Our starting design is a helical minibinder of 86 residues, set against a head-tail adaptor protein from an unclassified Aureimonas. Every structure and binding effect we discuss is inferred by computation, and none has been observed.

The target: MSLIASKLVHRITIERANQTADRYGAMIETWAPLASVRAEIVEERHQRENEDEREIDASNIVLRARRLPGLSLSDRVTLAGQTFAIVSFAPTEDRRGVEITCEVRA

The starting design: SIEDEILDILFEFTEENREKMEENGNPEIQLAFATLAEDFLEELDTEKFEKKFEELVNKKIKDPKAREEIIRKFKEKMREIKKILQ

Structure prediction before any mutation:
């Protein structure tokens, strides 16, 4: 799997959480953008997790982007207004990029 | 490709300076650099890229000596990139 620049047509944002105190001393979590880059959507899946009449809709996507040194599993990805948790990431075969496996819960 | 050559040079720069950037500044600087590099590859405007990088370094790296060295090394790599773009 190699990185193809012409397929990098989606803009994504990498975000990282910070812990801050509000004016009353309670700790709150805030998310700040760290990077904004182009990516390819390599794969999208809707998974139905059970076979009874109740459905749990979970979406997995695989993104491919240029190298992102300093990416953490605790970071999140925003794409087209949708926020995804990072499940894993690994270098592409040519090592010029990264594949990021993400999931969202509906 | 020319884009691959440029990316190799920028990657070399980040690896050569990773520890200094992390020790003297915000470890998130490499992710911020990815945004600047992405914008540069789209626009190929070396002056804008250099200006944005200097702004990033001045904002994120506290030690003036570290700032100066990192900017100097970045400009050395930009001279290589400018030759490729000629």
């Amino acid at each position: 799997m190699s990185l193809i620049a012409s397929k990098l047509v989606h803009r994504i944002t990498i975000e990282r959480a910070n812990q801050t105190a509000d004016r009353y001393g309670a700790m709150i979590e805030t998310w700040a953008p760290l990077a904004s880059v182009r990516a390819e959507i390599v794969e999208e899946r809707h998974q139905r997790e059970n076979e009874d009449e109740r459905e749990i809709d979970a979406s997995n996507i695989v993104l491919r982007a240029r190298r992102l040194p300093g990416l953490s599993l605790s970071d999140r990805v925003t794409l087209a207004g949708q926020t995804f948790a990072i499940v894993s990431f690994a270098p592409t075969e040519d090592r010029r990029g990264v594949e990021i496996t993400c999931e969202v819960r509906a | 490709s020319i884009e691959d050559e440029i990316l190799d040079i920028l990657f070399e720069f980040t690896e050569e300076n990773r520890e200094k950037m992390e020790e003297n500044g915000n470890p998130e600087i490499q992710l911020a650099f990815a945004t600047l590099a992405e914008d540069f590859l789209e626009e190929l405007d070396t002056e804008k890229f250099e200006k944005k990088f200097e702004e990033l370094v001045n904002k994120k790296i506290k030690d003036p000596k570290a700032r100066e060295e990192i900017i100097r090394k970045f400009k050395e790599k930009m001279r290589e990139i400018k030759k490729i773009l000629q």

The binder lays its first two helices on a surface rich in arginine. Near its N-terminus, Glu3 and Leu7 meet target Arg66, Asp4 and Asp8 meet target Arg96, and Phe11 rests against target Arg67. On the second helix, Leu31 sits among target Leu34, Ala35, Leu68 and Gly70, while Thr35 hydrogen-bonds to the backbone of target Ser36. Further along, the binder's Glu38 forms salt bridges with target Arg38 and Arg66.

We begin with Asp8 to Glu and Thr35 to Phe, which seem to diminish predicted affinity greatly. The mutant has no reliable placement on the target. Glutamate keeps the charge that paired with target Arg96, but at a longer reach, while phenylalanine replaces the small threonine that bonded to target Ser36 with a bulky ring lacking a hydroxyl. The ring is a plausible culprit, though the pair cannot be separated.

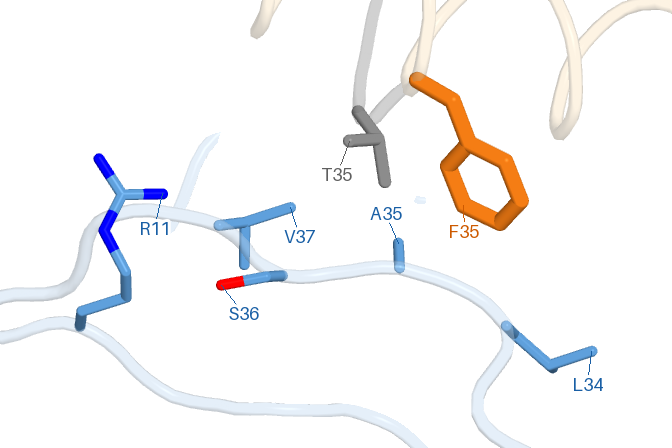
Thr35 to Phe near target Ala35, Ser36 and Val37, with the old side chain gray, the new one orange and the target's residues blue. Each close-up shows one of several predicted models, with close polar atoms joined by dashes; the text follows the consensus of the predictions, so the two can differ.

After Asp4 to Asn and Gln30 to Leu, the binder is predicted to hold the target more tightly than the starting design does. Asn4 lies against target Arg96, as the aspartate did. Leu30 keeps the contact with target Pro69 and adds Gly70, and a hydrophobic side chain may suit that nonpolar stretch of loop. The binder's Leu31 now reaches target Leu71, although its Asp39 loses a salt bridge to target Arg11. We carry both substitutions forward.

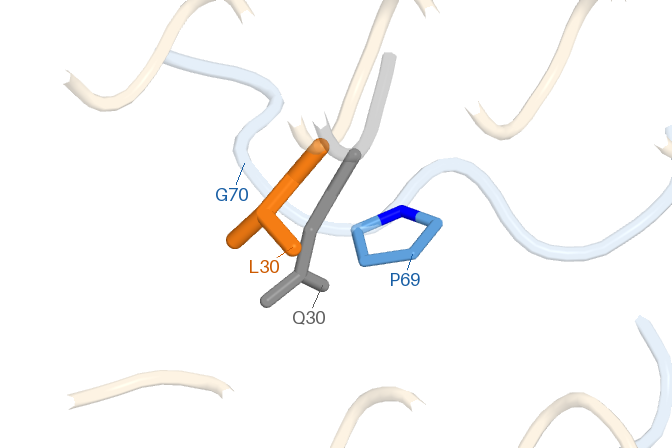
Gln30 to Leu beside target Pro69 and Gly70.

If we change Leu30 to Ala, Leu31 to Gln and Glu42 to Gly, binding is likely to be far poorer. The model cannot settle on a pose. The two leucines covered the target's hydrophobic patch, and their replacements are either short or polar. Glycine gives up a salt bridge to target Arg38 and may also loosen the helix.

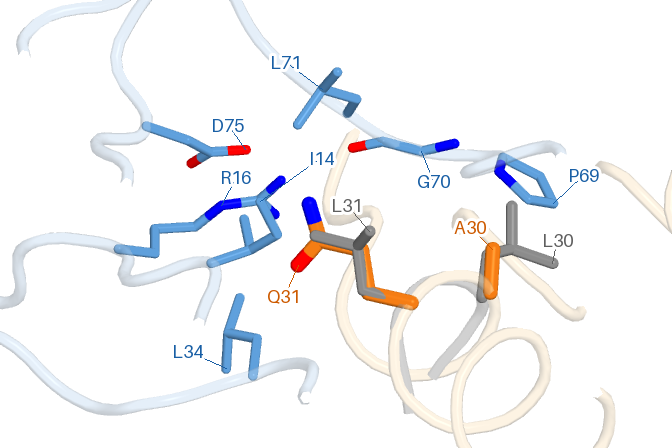
Leu31 to Gln and Leu30 to Ala, overlaid on the earlier pose near target Leu34, Pro69, Gly70 and Leu71.

Glu3 to Pro with Ala32 to Met seems to enhance predicted affinity. Proline surrenders the salt bridge to target Arg66, and methionine only grazes target Leu34, as alanine did. The binder's Leu7 gains contact with target Arg96, but the contacts offer little explanation for the improvement. This mutant becomes the best design so far.

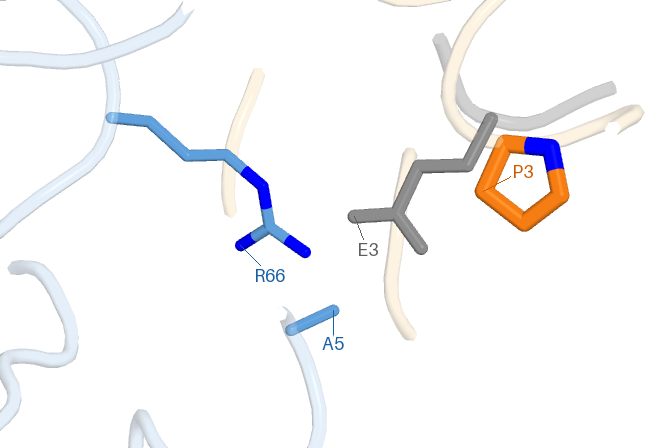
Glu3 to Pro near target Ala5 and Arg66.

After Leu7 to Val and Glu28 to Ile, the modelled binder holds on more loosely than the best design so far. Leucine lay against target Arg66 and Arg96, and the shorter valine hardly reaches either. Ile28 touches target Leu34 just as glutamate did, while the binder's Leu31 slips off target Ala35. Thinner packing may account for the decline, and we keep neither substitution.

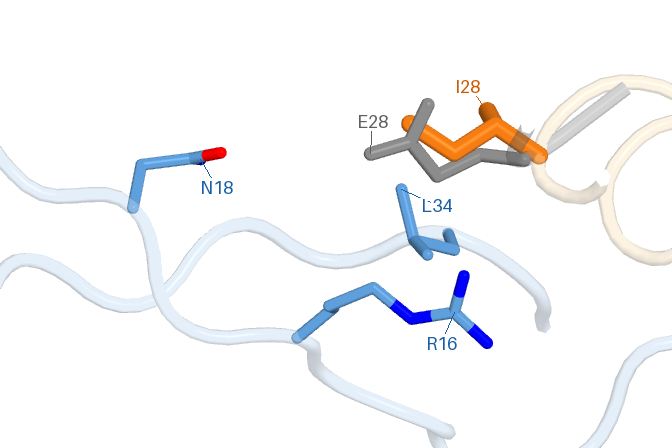
Glu28 to Ile beside target Arg16, Asn18 and Leu34.

With Phe11 to Asp and Leu31 to Tyr, binding is expected to be much poorer, and no dependable complex emerges. Aspartate trades the ring that rested on target Arg67 for a charge that could, in principle, complement it. Tyrosine puts a large ring and a hydroxyl where leucine nestled between target Leu34 and Leu68, and may fit badly there.

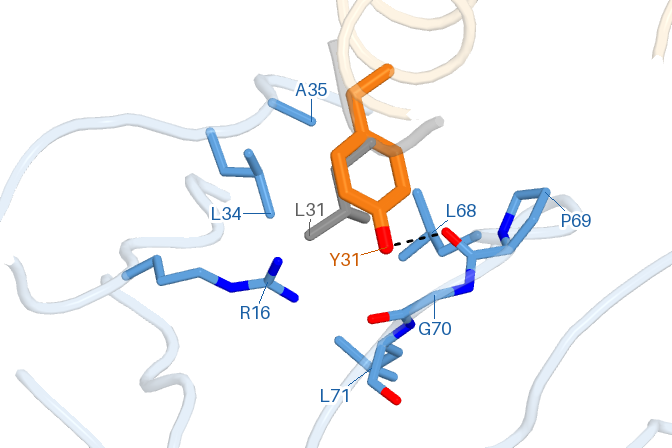
Leu31 to Tyr among target Leu34, Ala35, Leu68 and Gly70.

The combination of Asn4 to Asp, Leu31 to Trp and Leu41 to Phe appears to cut predicted affinity sharply. Tryptophan actually touches more of the target, adding its Ile14 and a hydrogen bond to the backbone of its Pro69. But the binder's Asp4 and Leu7 leave target Arg96, Phe11 leaves target Arg67, and position 41 moves from target Arg66 to Arg38. The larger rings may be pushing the binder out of position, so more contact at one residue need not mean a better interface.

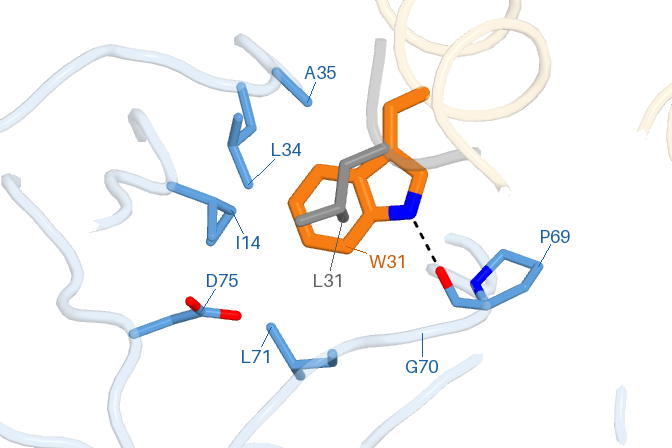
Leu31 to Trp among target Ile14, Leu34, Pro69 and Leu71.

After Arg18 to Ala and Glu38 to Gln, the predicted grip is far looser. The binder's Arg18 only brushed target Pro69 and Gly70, and alanine makes no lasting contact. Gln38 keeps the packing on target Val37 and the hydrogen bond to the backbone of target Arg38, but loses the salt bridges to target Arg38 and Arg66. With so much else retained, the missing charge is the likelier cause.

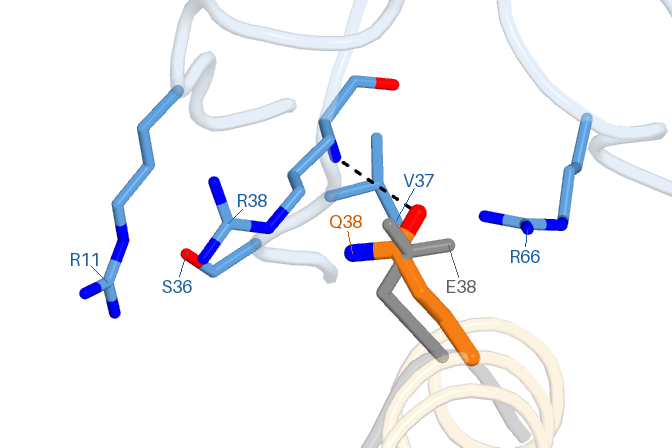
Glu38 to Gln facing target Val37, Arg38 and Arg66.

If we make Phe11 to Glu and Thr35 to Ile, binding is likely to be far poorer, with no trustworthy pose. Glutamate offers target Arg67 a charge in place of a ring. Isoleucine is branched like threonine but has no hydroxyl to offer the backbone of target Ser36. Both replacements of the binder's Thr35 remove that group, which suggests it matters, although neither comes alone.

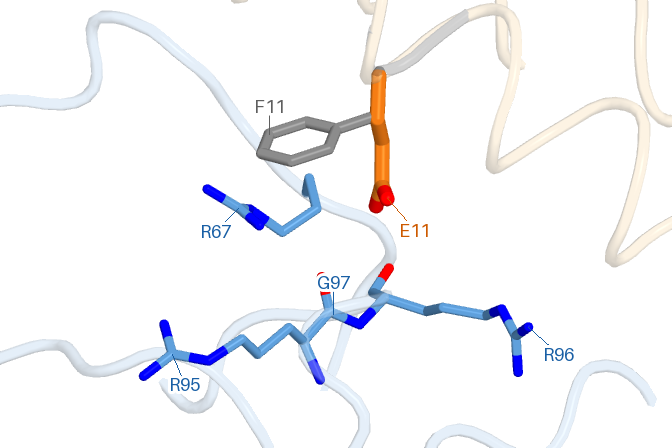
Phe11 to Glu, overlaid on the earlier pose near target Arg67, Arg95 and Arg96.

Asp8 to Asn, Leu30 to Met and Glu38 to Ala together seem to lower predicted affinity severely. Where the binder sits becomes uncertain. Methionine is still hydrophobic, a modest change beside target Pro69. The other substitutions remove acids that paired with target Arg96, Arg38 and Arg66, probably a heavy cost on so positive a surface.

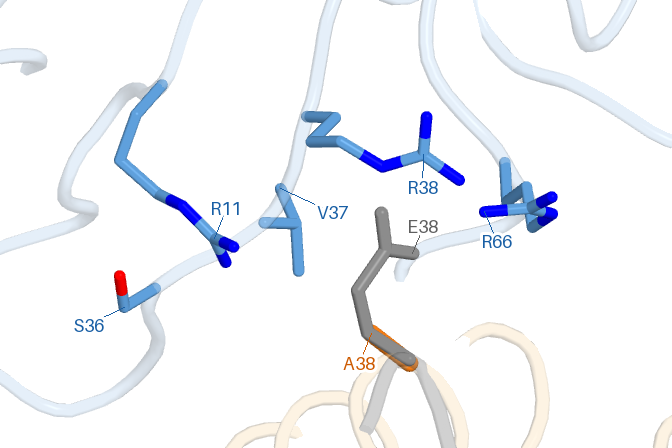
Glu38 to Ala, overlaid on the earlier pose near target Val37, Arg38 and Arg66.

After Asp8 to Ile, Phe11 to Arg and Ala34 to Leu, the binder is expected to hold on much more loosely, and it finds no convincing position. Isoleucine cannot keep the salt bridge to target Arg96, and the new arginine brings positive charge toward target Arg67. Leucine may also crowd target Val37 and Leu68, which the alanine just touched.

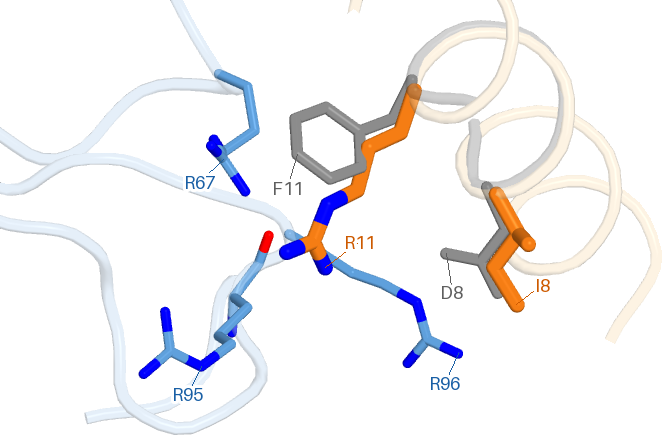
Phe11 to Arg and Asp8 to Ile, overlaid on the earlier pose near target Arg67, Arg95 and Arg96.

With Ala34 to Gly and Glu42 to Ala, predicted binding is far poorer, and again the pose is unresolved. Glycine removes a methyl group that lightly met target Val37 and Leu68, and it favors a helix less than alanine does. At binder position 42, alanine gives up the salt bridge to target Arg38. Either loss could contribute.

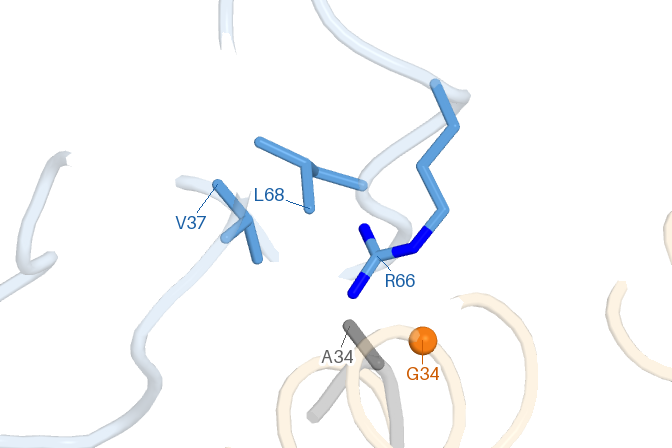
Ala34 to Gly near target Val37, Arg66 and Leu68.

Asn4 to His, Glu38 to Met and Glu42 to Arg seem to diminish predicted affinity greatly, leaving no credible docking. Histidine alters a contact with target Arg96, to unknown effect. Both glutamates paired with target Arg38, which would now face a neutral side chain and a positive one, so attraction plausibly gives way to repulsion.

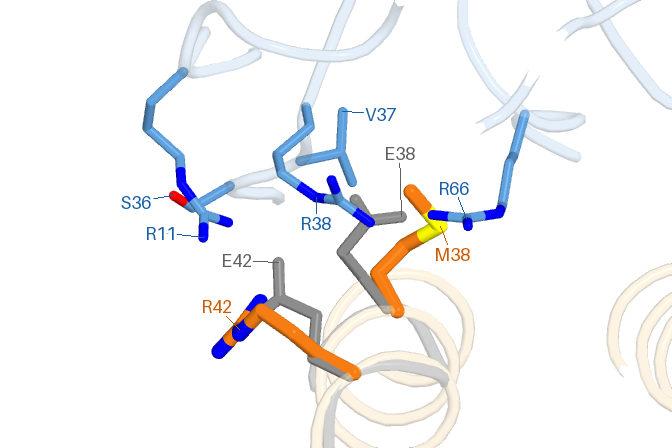
Glu38 to Met and Glu42 to Arg, overlaid on the earlier pose near target Arg11, Arg38 and Arg66.

After Phe11 to Asp, Glu15 to Asp and Glu42 to Asp, the binder is predicted to hold on more tightly than the best design so far. Asp11 still lies against target Arg67 and adds a salt bridge to it. Asp15 pairs with that same arginine, where glutamate had no stable contact, and Asp42 keeps the bridge to target Arg38. We carry all three forward. Asp11 also appeared in the mutant with Tyr31, so suspicion for that earlier loss shifts toward the tyrosine, though Asp11 may need its new partners.

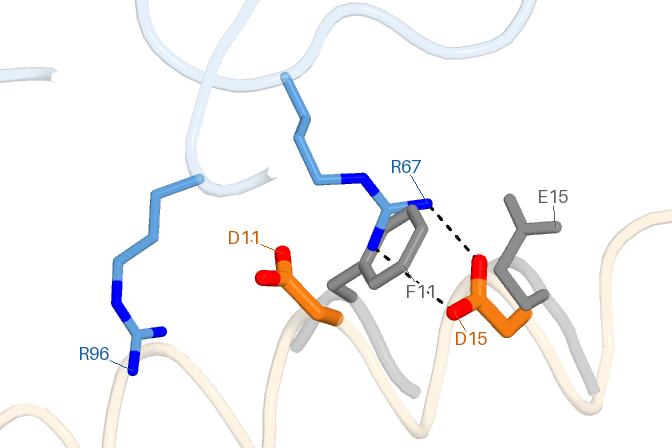
Phe11 to Asp and Glu15 to Asp near target Arg67 and Arg96.

If we introduce Arg18 to Leu, Glu28 to Ala and Leu30 to Tyr, binding is likely to be much poorer. The binder's Leu18 and Tyr30 both lie against target Pro69, but Ala28 scarcely reaches target Leu34, and Leu31 loses target Gly70 and Leu71. Added bulk around the proline may be keeping that central leucine from seating fully.

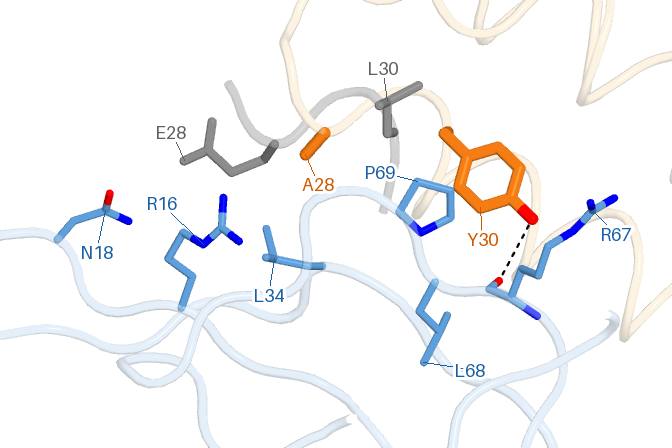
Leu30 to Tyr and Glu28 to Ala near target Arg16, Leu34 and Pro69.

Ile2 to Lys, Asn4 to Asp and Asp15 to Glu appear to reduce predicted affinity by a wide margin. Yet position 2 has no steady hold on the target either way, Asp4 gains a salt bridge to target Arg96, and Glu15 keeps the one to target Arg67. The binder's Arg18 does come close to the like charge of target Arg67, but the contacts do not explain so large a drop.

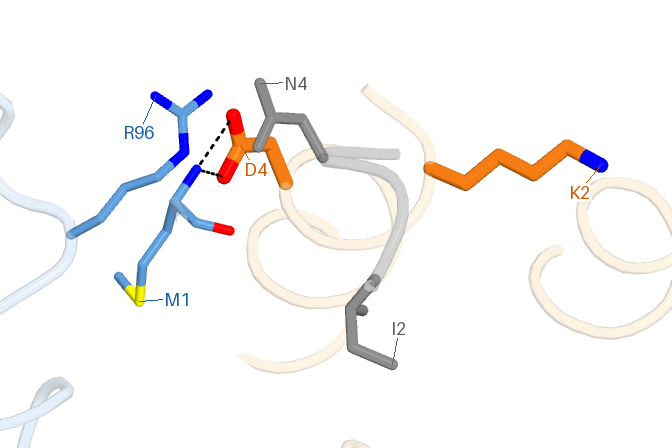
Asn4 to Asp and Ile2 to Lys near target Met1 and Arg96.

After Glu28 to Asp and Leu41 to Thr, the binder is predicted to hold on about as tightly as the best design so far. Asp28 stays against target Leu34 and adds a salt bridge to target Arg16. Thr41 stays against target Arg66 and hydrogen-bonds to target Arg38. Such polar bonds may only repay the cost of shedding water, and we do not keep these substitutions.

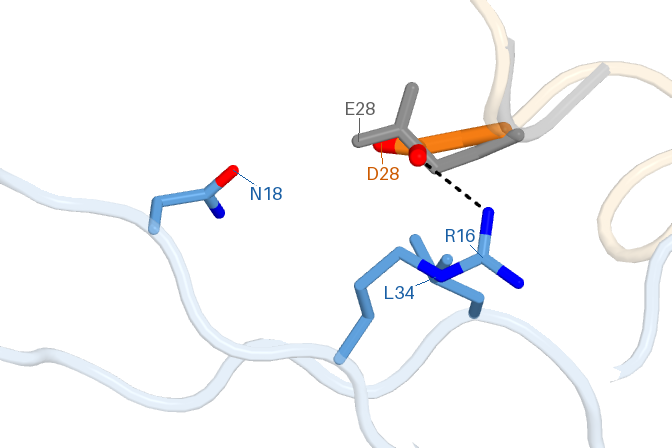
Glu28 to Asp beside target Arg16, Asn18 and Leu34.

If we make Thr14 to Ile, Pro27 to Lys and Glu50 to Ile, binding is expected to be better. The binder's Ile14 meets target Pro69 as threonine did, but with a wholly nonpolar side chain that may suit the ring. Lys27 only skims target Arg16 and Gly70, and Ile50 has no regular contact. Meanwhile the binder's Leu7 and Asp11 engage target Arg96 as Asn4 lets go, and its Arg18 nears target Arg67. No single substitution can claim the gain, and we keep all three.

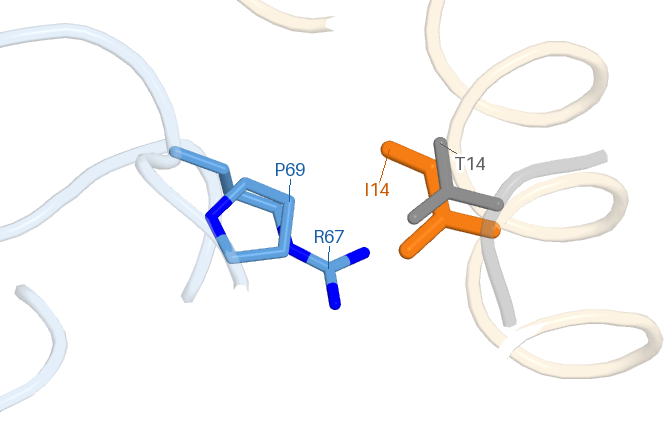
Thr14 to Ile beside target Arg67 and Pro69.

That mutant is the best design overall, with a confidently modelled interface and far better predicted binding than the start.

Its sequence: SIPNEILDILDEFIDENREKMEENGNKEILLMFATLAEDFLDELDTEKFIKKFEELVNKKIKDPKAREEIIRKFKEKMREIKKILQ

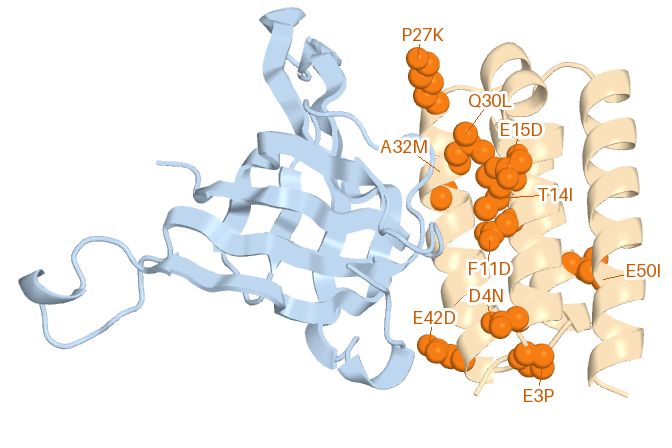
The whole final complex, with the target pale blue, the binder pale orange and side chains that differ from the start as orange spheres.

So what does this target want? Since the substitutions all come in groups, the answer rests on recurring patterns. The predictions favor a compact hydrophobic center: binder Leu31 among target Leu34, Leu68, Gly70 and Leu71, with binder Leu30 and Ile14 on target Pro69. Nearby, they favor a small alanine at binder position 34 and a threonine at 35 to bond with the backbone of target Ser36.

Around that center they favor acids facing the target's arginines: binder Asp8 toward Arg96, Asp11 and Asp15 toward Arg67, and Glu38 and an acid at 42 toward Arg38. Binder position 7 seems to need leucine's reach, while positions 28 and 41 tolerate aspartate and threonine together.

The predictions disfavor aromatic or polar replacements for binder Leu31, losing the hydroxyl of Thr35, and neutral or positive residues at binder positions 8, 38 and 42. An extra salt bridge is no guarantee of a gain, and the favored designs combine well-placed acids with an intact hydrophobic center.